# Mutating a minibinder against bacterial single-stranded DNA-binding protein

Our target is bacterial single-stranded DNA-binding protein: MAGVNKVILIGNLGKDPEVRTLSNGSKLAKFSLATNESYKTKDGNWNDRTEWHNITMWRNLAERAEKNLTKGTQIYVEGKLRNNSYQDQEGQTRYITEVEVEYFTILGNRNQDGNQSPKPSNESAPVAEAVEVTEVSEDDDLPF

Our starting minibinder: SIIERIQDIAGFIAFFAKERDAEEKIDALMFLRAEIEDLGRRVSGKAKEGVKELFRMYMSASSSGSFEEAYDKAMALLAYAKEVEEIIRNQ

Predicted starting complex, target first:
Amino acid sequence: MAGVNKVILIGNLGKDPEVRTLSNGSKLAKFSLATNESYKTKDGNWNDRTEWHNITMWRNLAERAEKNLTKGTQIYVEGKLRNNSYQDQEGQTRYITEVEVEYFTILGNRNQDGNQSPKPSNESAPVAEAVEVTEVSEDDDLPF
Amino acid sequence: SIIERIQDIAGFIAFFAKERDAEEKIDALMFLRAEIEDLGRRVSGKAKEGVKELFRMYMSASSSGSFEEAYDKAMALLAYAKEVEEIIRNQ
């Protein structure tokens, strides 16, 4: 039985997208997206929780992101979780989770009038100087 | 289409290998694996044999010991993916 891998997010960009372009014009865009949840404590006070998501967009989605998205833009996103691990320069296994976008639409910047504007950090992908570890045998050990 | 995405991702692996950007190269290899696996589940016959070879080429590129080796293997994978695209189109 096939499982379900689906992510739905509404949030705001932490920084302008980082975009790379191949000589044939194909594009890749990466940025962080903040989602914020407000909740009421038992004392009646409101607290916020901000979660940061690593967003990856390919091809036409990346082109739209480059043209239309900037720091603070609010977007609706549908995509898939992609998990990876790698060894850093010190030999420690590092894990990264990304959302590979299948669809997005712009909702605007109107969330800026609330108390939910998290302070975005300098946008940087997790640093990975590690070599990718693969244990898969080459021949006749295919996952399909 | 999945096979077109495979070609683009292979191009980015070569691009990041040439820039000596290990982190982005590794990240793109993750996306490449996912797309090859997805395509393999969707095709049959000669096309599936082609996709199995793409997966073997992915494993070879992923285990490269240098950026130059990774670049060469990514470019070879991209070229073969175009042949697989032709096979798929003719089924």

Nothing here has been tested at the bench; every structure and every effect on binding is a model's prediction.

## Step 1: E24Y/F31N/M59K

We begin with E24Y/F31N/M59K. On the binder's second helix, E24 forms a salt bridge with target K30, and F31 rests against target T56, W58, R82, E98 and E100. Binder M59 has no stable contact.

The combination is predicted to be very harmful. No reliable bound arrangement emerges, plausibly because a small, polar asparagine cannot replace the ring, though any of the three could contribute. The starting design remains the current lead.

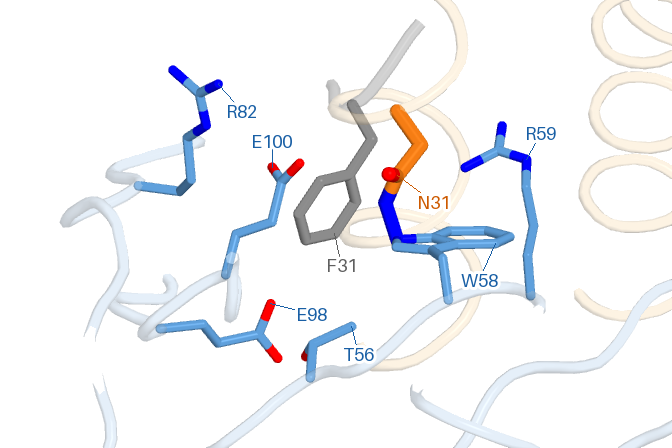
Binder F31N, with the old side chain gray, the new one orange, and target residues including W58, R82 and E100 blue. In every panel, a dashed line is a polar contact in that particular model; the text goes by what most predictions agree on, which may be fewer bonds.

## Step 2: F12M/F31W/R41F

Next comes F12M/F31W/R41F. Binder F12, on helix 1, lies against target R20, L22, S26, K27, L28 and W58. Binder F31 shares that tryptophan, while R41 grazes target F144.

This variant is predicted to bind far worse, and we drop it. Its placement is uncertain, but changing both rings beside target W58 may spoil a close fit.

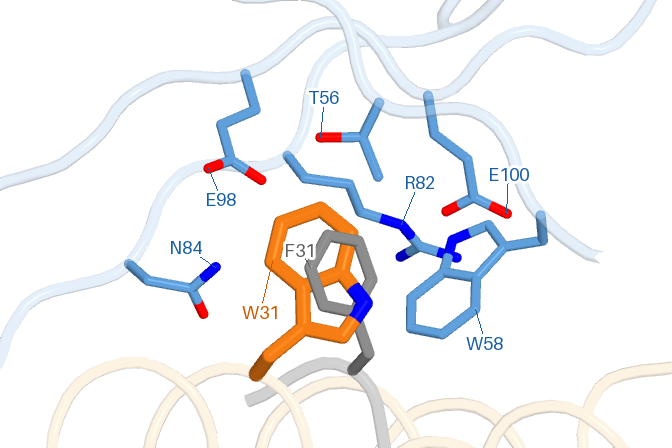
Binder F31W among target T56, W58, R82 and E98.

## Step 3: E4L/D27I/A34G

Now consider E4L/D27I/A34G. Binder E4 and A34 only brush target R59 and R82, respectively. Binder D27 pairs with target K30 but also sits near the negative E98.

The result is computed to be strongly favorable and becomes the current lead. The binder shifts: L4 meets target R59, I27 meets target I96, and G34 still skims target R82. Binder R5 gains target W58 and M30 gains target N83 and I96, while F16 and E24 lose their contacts with target R20 and K30. Trading charge repulsion for nonpolar packing may explain the gain, but we cannot credit any single mutation.

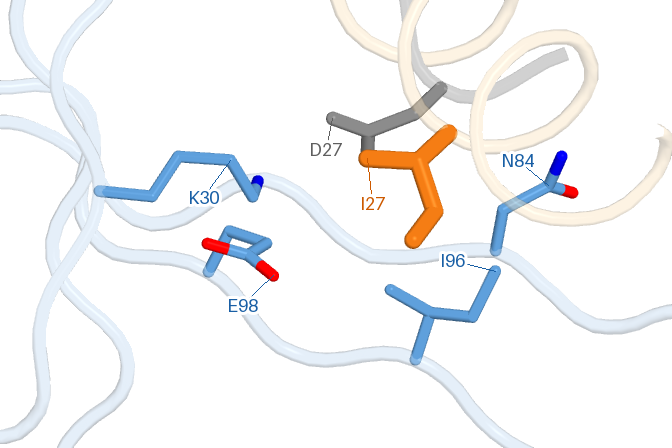
Binder D27I beside target K30, I96 and E98.

## Step 4: G40I

G40I puts a branched side chain on helix 2, where the glycine has no lasting target contact.

It is predicted to be very harmful, so glycine stays. The model cannot settle on a complex, and the contacts offer no explanation; perhaps isoleucine lacks room.

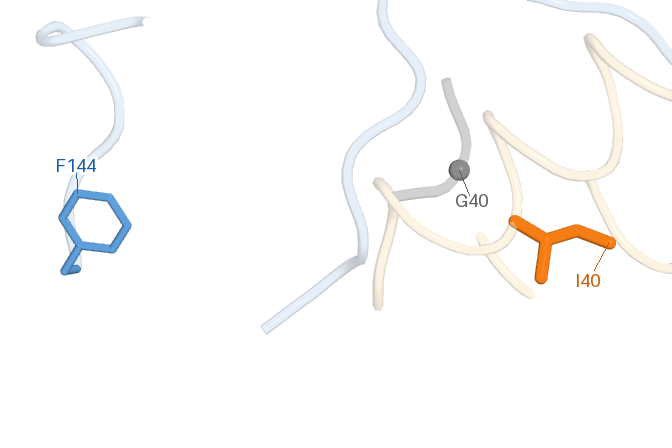
Binder G40I with target F144.

## Step 5: F15R/F31I/E37Q

Take F15R/F31I/E37Q. Binder F15 leans on target L22, F31 covers the patch around target W58, and E37 has no consistent partner in the current lead.

Together they are computed to be highly unfavorable, and we discard them. No dependable pose remains. Removing two aromatic rings is a reasonable suspect, although their effects are not separated.

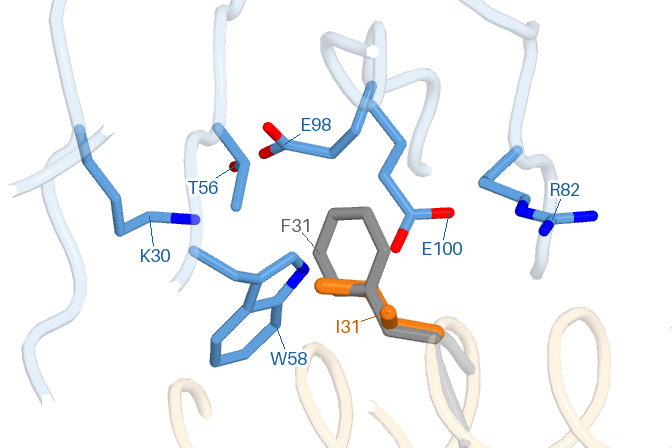
Binder F31I, laid onto the earlier design's pose, near target T56, W58 and R82.

## Step 6: F15L

F15L changes only the helix 1 ring that touches target L22.

This design is predicted to bind better and becomes the current lead. Leucine keeps the contact, the pose shifts, and binder F12 leaves target S26. Apparently a smaller hydrophobic side chain suffices here, and it may let the helix settle more comfortably.

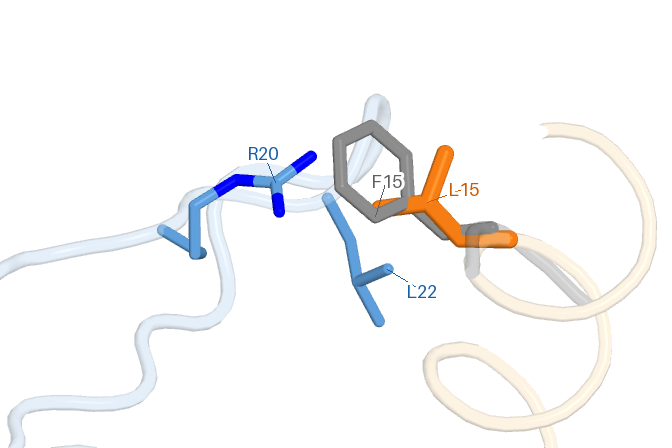
Binder F15L beside target R20 and L22.

## Step 7: G11Y/M30E

With G11Y/M30E we alter both of the first two helices. Binder G11 hardly reaches target L22, whereas M30 stretches across target R82, N83, N84, I96 and E98.

Predicted binding is far worse, and the pair is dropped. There is no trustworthy complex to inspect. Tyrosine might crowd target L22, or glutamate might repel target E98.

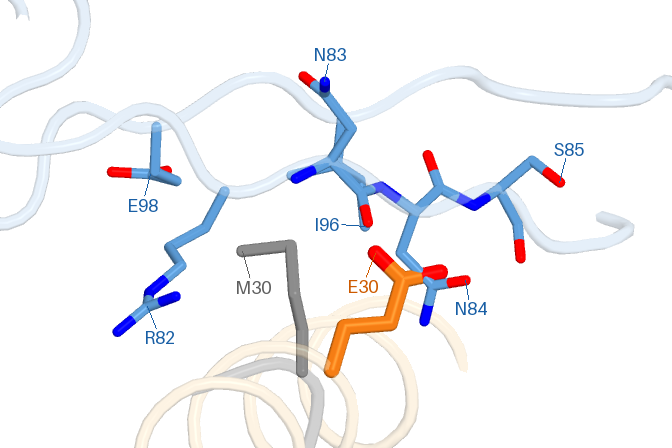
Binder M30E, laid onto the earlier design's pose, among target R82, N84, I96 and E98.

## Step 8: I26P

I26P replaces an isoleucine early in helix 2 that rests on target Y86.

The mutation is computed to be strongly unfavorable, leaving the current lead unchanged. Proline still touches target Y86, but binder L4 loses target R59. Proline can strain a helix, yet these contacts do not account for so large a penalty.

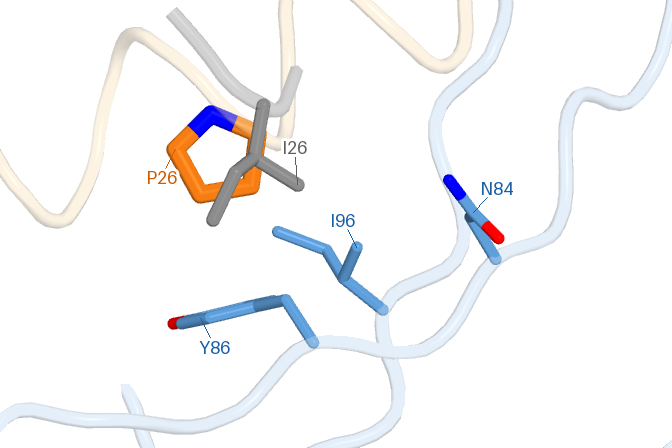
Binder I26P near target N84, Y86 and I96.

## Step 9: I26P/E35N

I26P/E35N combines that mutation beside target Y86 with another farther along helix 2, where binder E35 sits close to the like-charged target E100.

The pair is predicted to be helpful, and both mutations enter the current lead. Binder N35 hydrogen-bonds to target E100, and P26 keeps target Y86. Binder R5 gains a salt bridge to target E100, while F12 and E24 pick up target T21 and K30. Comparison with step 8 credits E35N, probably because it turns a repulsion into a hydrogen bond.

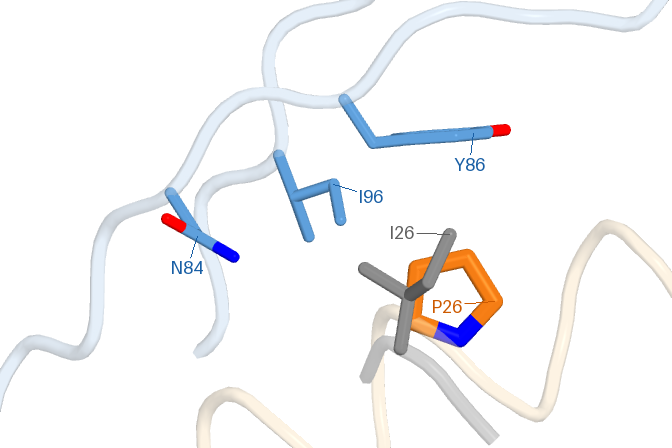
Binder I26P, from I26P/E35N, near target N84, Y86 and I96.

## Step 10: E19T

Back on helix 1, E19T replaces the glutamate that forms a salt bridge with target R20.

We get a design predicted to bind much worse, so we keep glutamate. The binder has no convincing placement. Threonine is short and neutral, and presumably cannot hold the arginine.

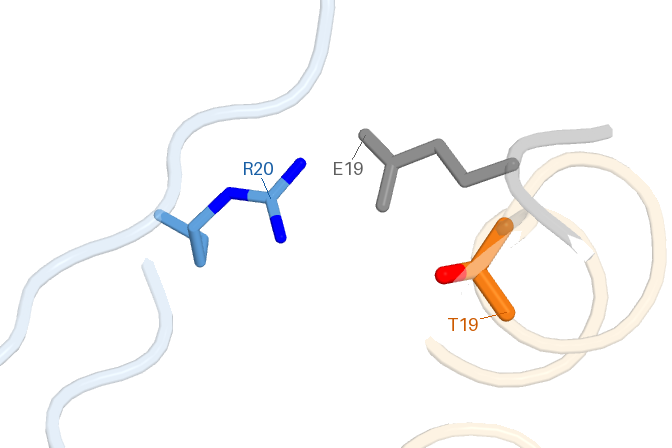
Binder E19T, laid onto the earlier design's pose, with target R20.

## Step 11: E19R

E19R swaps the same partner of target R20 for a long, positive side chain.

This too is predicted to be very harmful and is set aside. Again the pose is unresolved. Arginines may repel each other, but the loss shared with threonine is the negative charge, which suggests the salt bridge matters.

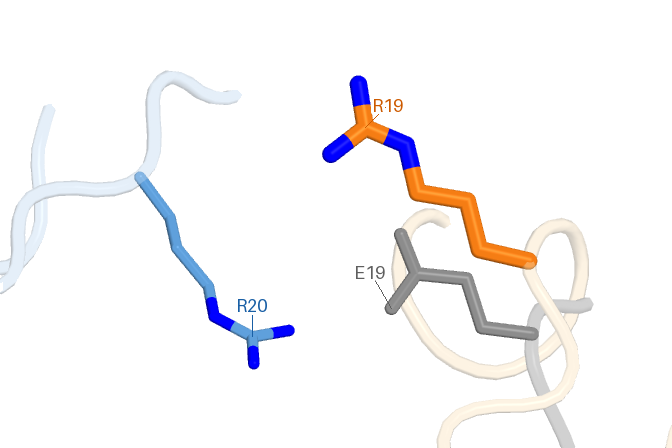
Binder E19R with target R20.

## Step 12: E23N

E23N sits at the start of helix 2, where the glutamate makes only glancing contact with target Y86.

It is predicted to be harmless, with no clear gain, so the current lead stands. Binder N23 has no regular partner. Binder R5 gains a hydrogen bond to target V101, as do Q7 and D8 to target N24, while F12 loses target R20, T21 and K27. These changes may cancel.

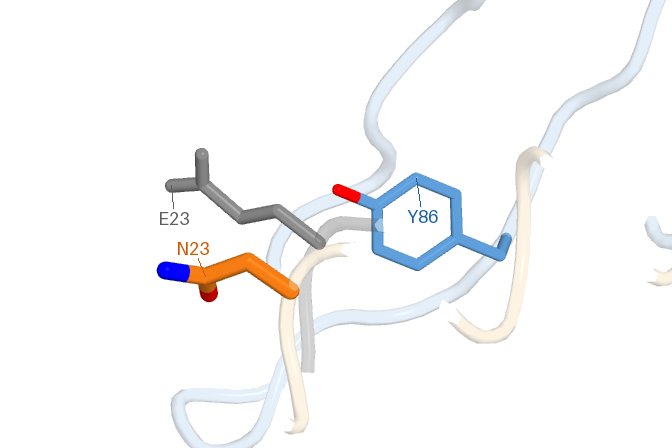
Binder E23N near target Y86.

## Step 13: A22Q/M30L/K52R

Now we try A22Q/M30L/K52R. Binder A22, in a loop, grazes target Y86 and Q89. Binder M30 spans the strands carrying target R82 and E98, and K52, on helix 3, touches target L142 and F144.

The set is computed to be unfavorable and is not kept. Binder Q22 hydrogen-bonds to target Q89 and R52 retains both partners, but L30 loses target E98. Leucine's shorter reach may be responsible, though it is not tested alone.

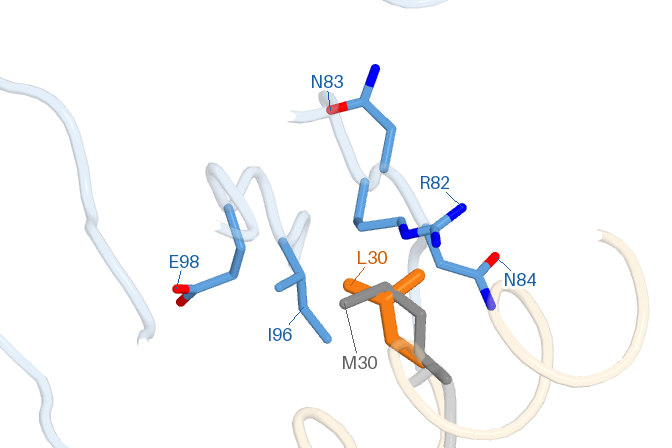
Binder M30L among target R82, N83, N84, I96 and E98.

## Step 14: D8W/I9V/G34Q

Next is D8W/I9V/G34Q. Binder D8 hydrogen-bonds to target S26 and pairs with target R59. Binder I9 lies against target W58, and G34 just reaches target R82.

The variant is predicted to bind far worse, and we leave it behind. Without a credible complex, we can only suspect lost polar bonds, thinner packing or crowding by the larger side chains.

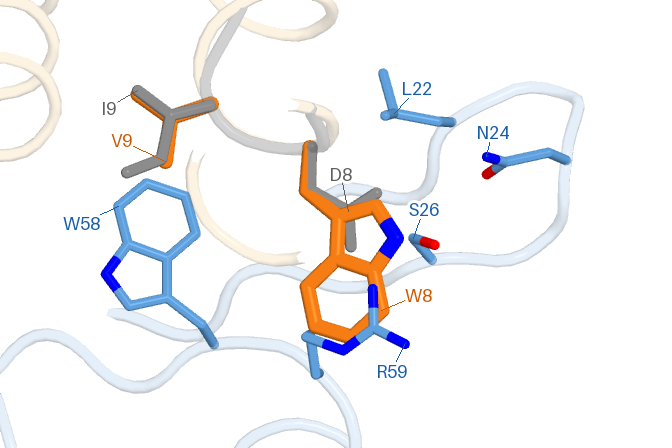
Binder D8W/I9V, laid onto the earlier design's pose, near target S26, W58 and R59.

## Step 15: P26I/K52R/F55Y

P26I/K52R/F55Y restores isoleucine where proline touches target Y86, and also alters helix 3. There, binder K52 and F55 both contact target L142 and F144, and F55 also meets target P143.

Overall this is predicted to be harmless, and the current lead stays. Binder I26 keeps target Y86, but R52 and Y55 let go of the target's tail. Binder R33 gains a hydrogen bond to the backbone of target N83, and E24 loses its packing against target K30. The tail contacts may be dispensable, or their loss may be offset.

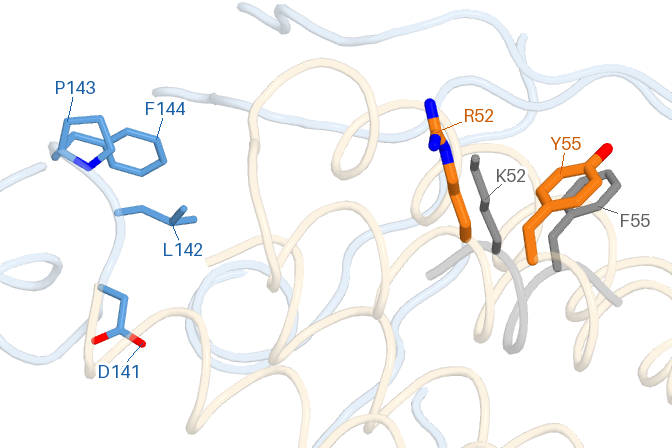
Binder K52R/F55Y beside target L142, P143 and F144.

## Step 16: P26I/A76D

P26I/A76D makes the same reversal beside target Y86 and changes a helix 4 alanine with no persistent target contact.

Predicted binding is about the same, so neither is adopted. Binder I26 touches target Y86, D76 finds no partner, and E24 again loses packing against target K30. With N35 present, the binder seems not to need proline.

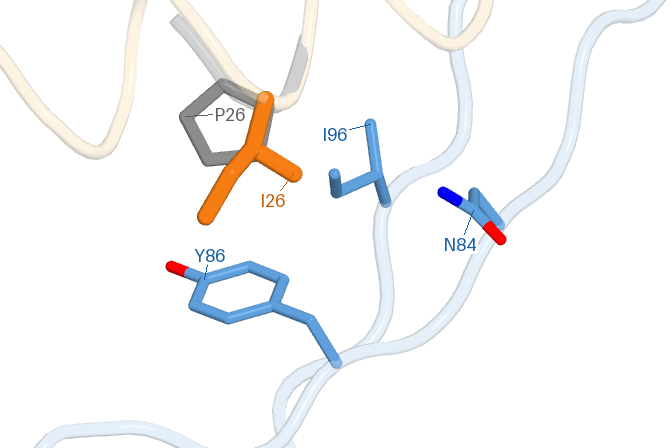
Binder P26I near target N84, Y86 and I96.

## Step 17: F31M/E37S/K52R

Consider F31M/E37S/K52R. Binder F31 covers target T56, W58, R82, E98 and E100; E37 now touches target P143; and K52 meets target L142 and F144.

The combination is computed to be highly unfavorable and is rejected. Binder M31 keeps only target W58, while S37 and R52 disengage. As the pose shifts, binder D8 gains target N24 and W58, and G11 gains a backbone hydrogen bond with target S23, but F12 loses target R20, T21 and K27. Losing phenylalanine's fit is a likely cause, consistent with every replacement at position 31, although none was made alone.

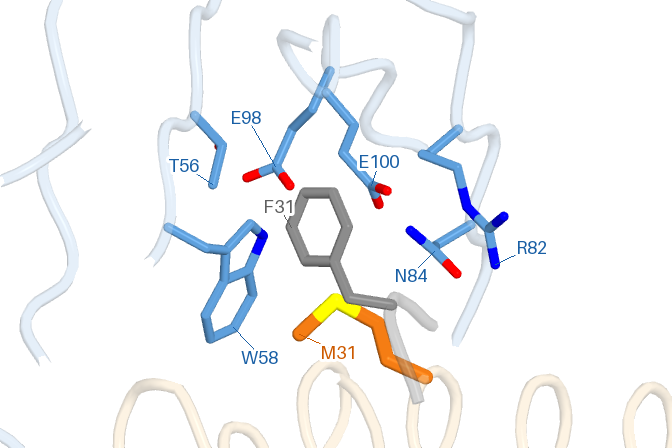
Binder F31M among target T56, W58, R82 and E98.

## What this target wants from a binder

The best design overall comes from step 9: SIILRIQDIAGFIALFAKERDAEEKPIALMFLRGNIEDLGRRVSGKAKEGVKELFRMYMSASSSGSFEEAYDKAMALLAYAKEVEEIIRNQ

It carries E4L/F15L/I26P/D27I/A34G/E35N and is predicted to bind far better than the start.

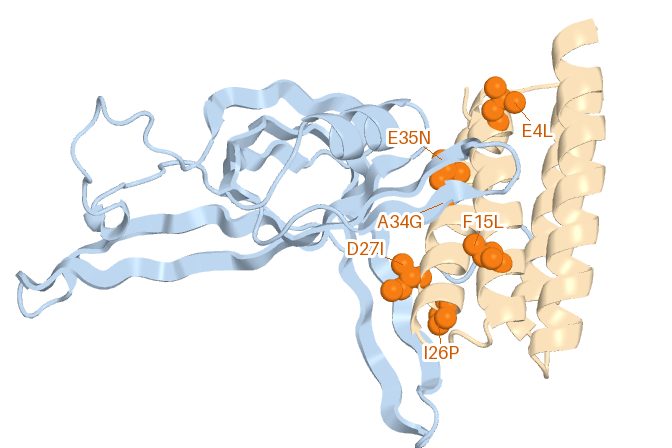
The final complex, with the target pale blue, the binder pale orange and side chains that differ from the start as orange spheres.

The predictions favor a hydrophobic face on binder helices 1 and 2. Binder F12 and F31 flank target W58, M30 reaches across the neighboring strands, and leucine at 15 suits target L22. Nonpolar L4 and I27 appear useful, though they arrive together with G34.

Around that face, the predictions favor matched polar partners: binder E19 for target R20, neutral N35 for target E100 and, less certainly, D8 for target S26 and R59. Binder position 23 looks tolerant, as do 52 and 55 for similar side chains, and 26 accepts isoleucine or proline once N35 is present.

They argue against removing the binder's negative charge at 19, placing acids near target E98 or E100, adding bulk at 40, or replacing the phenylalanine at 31.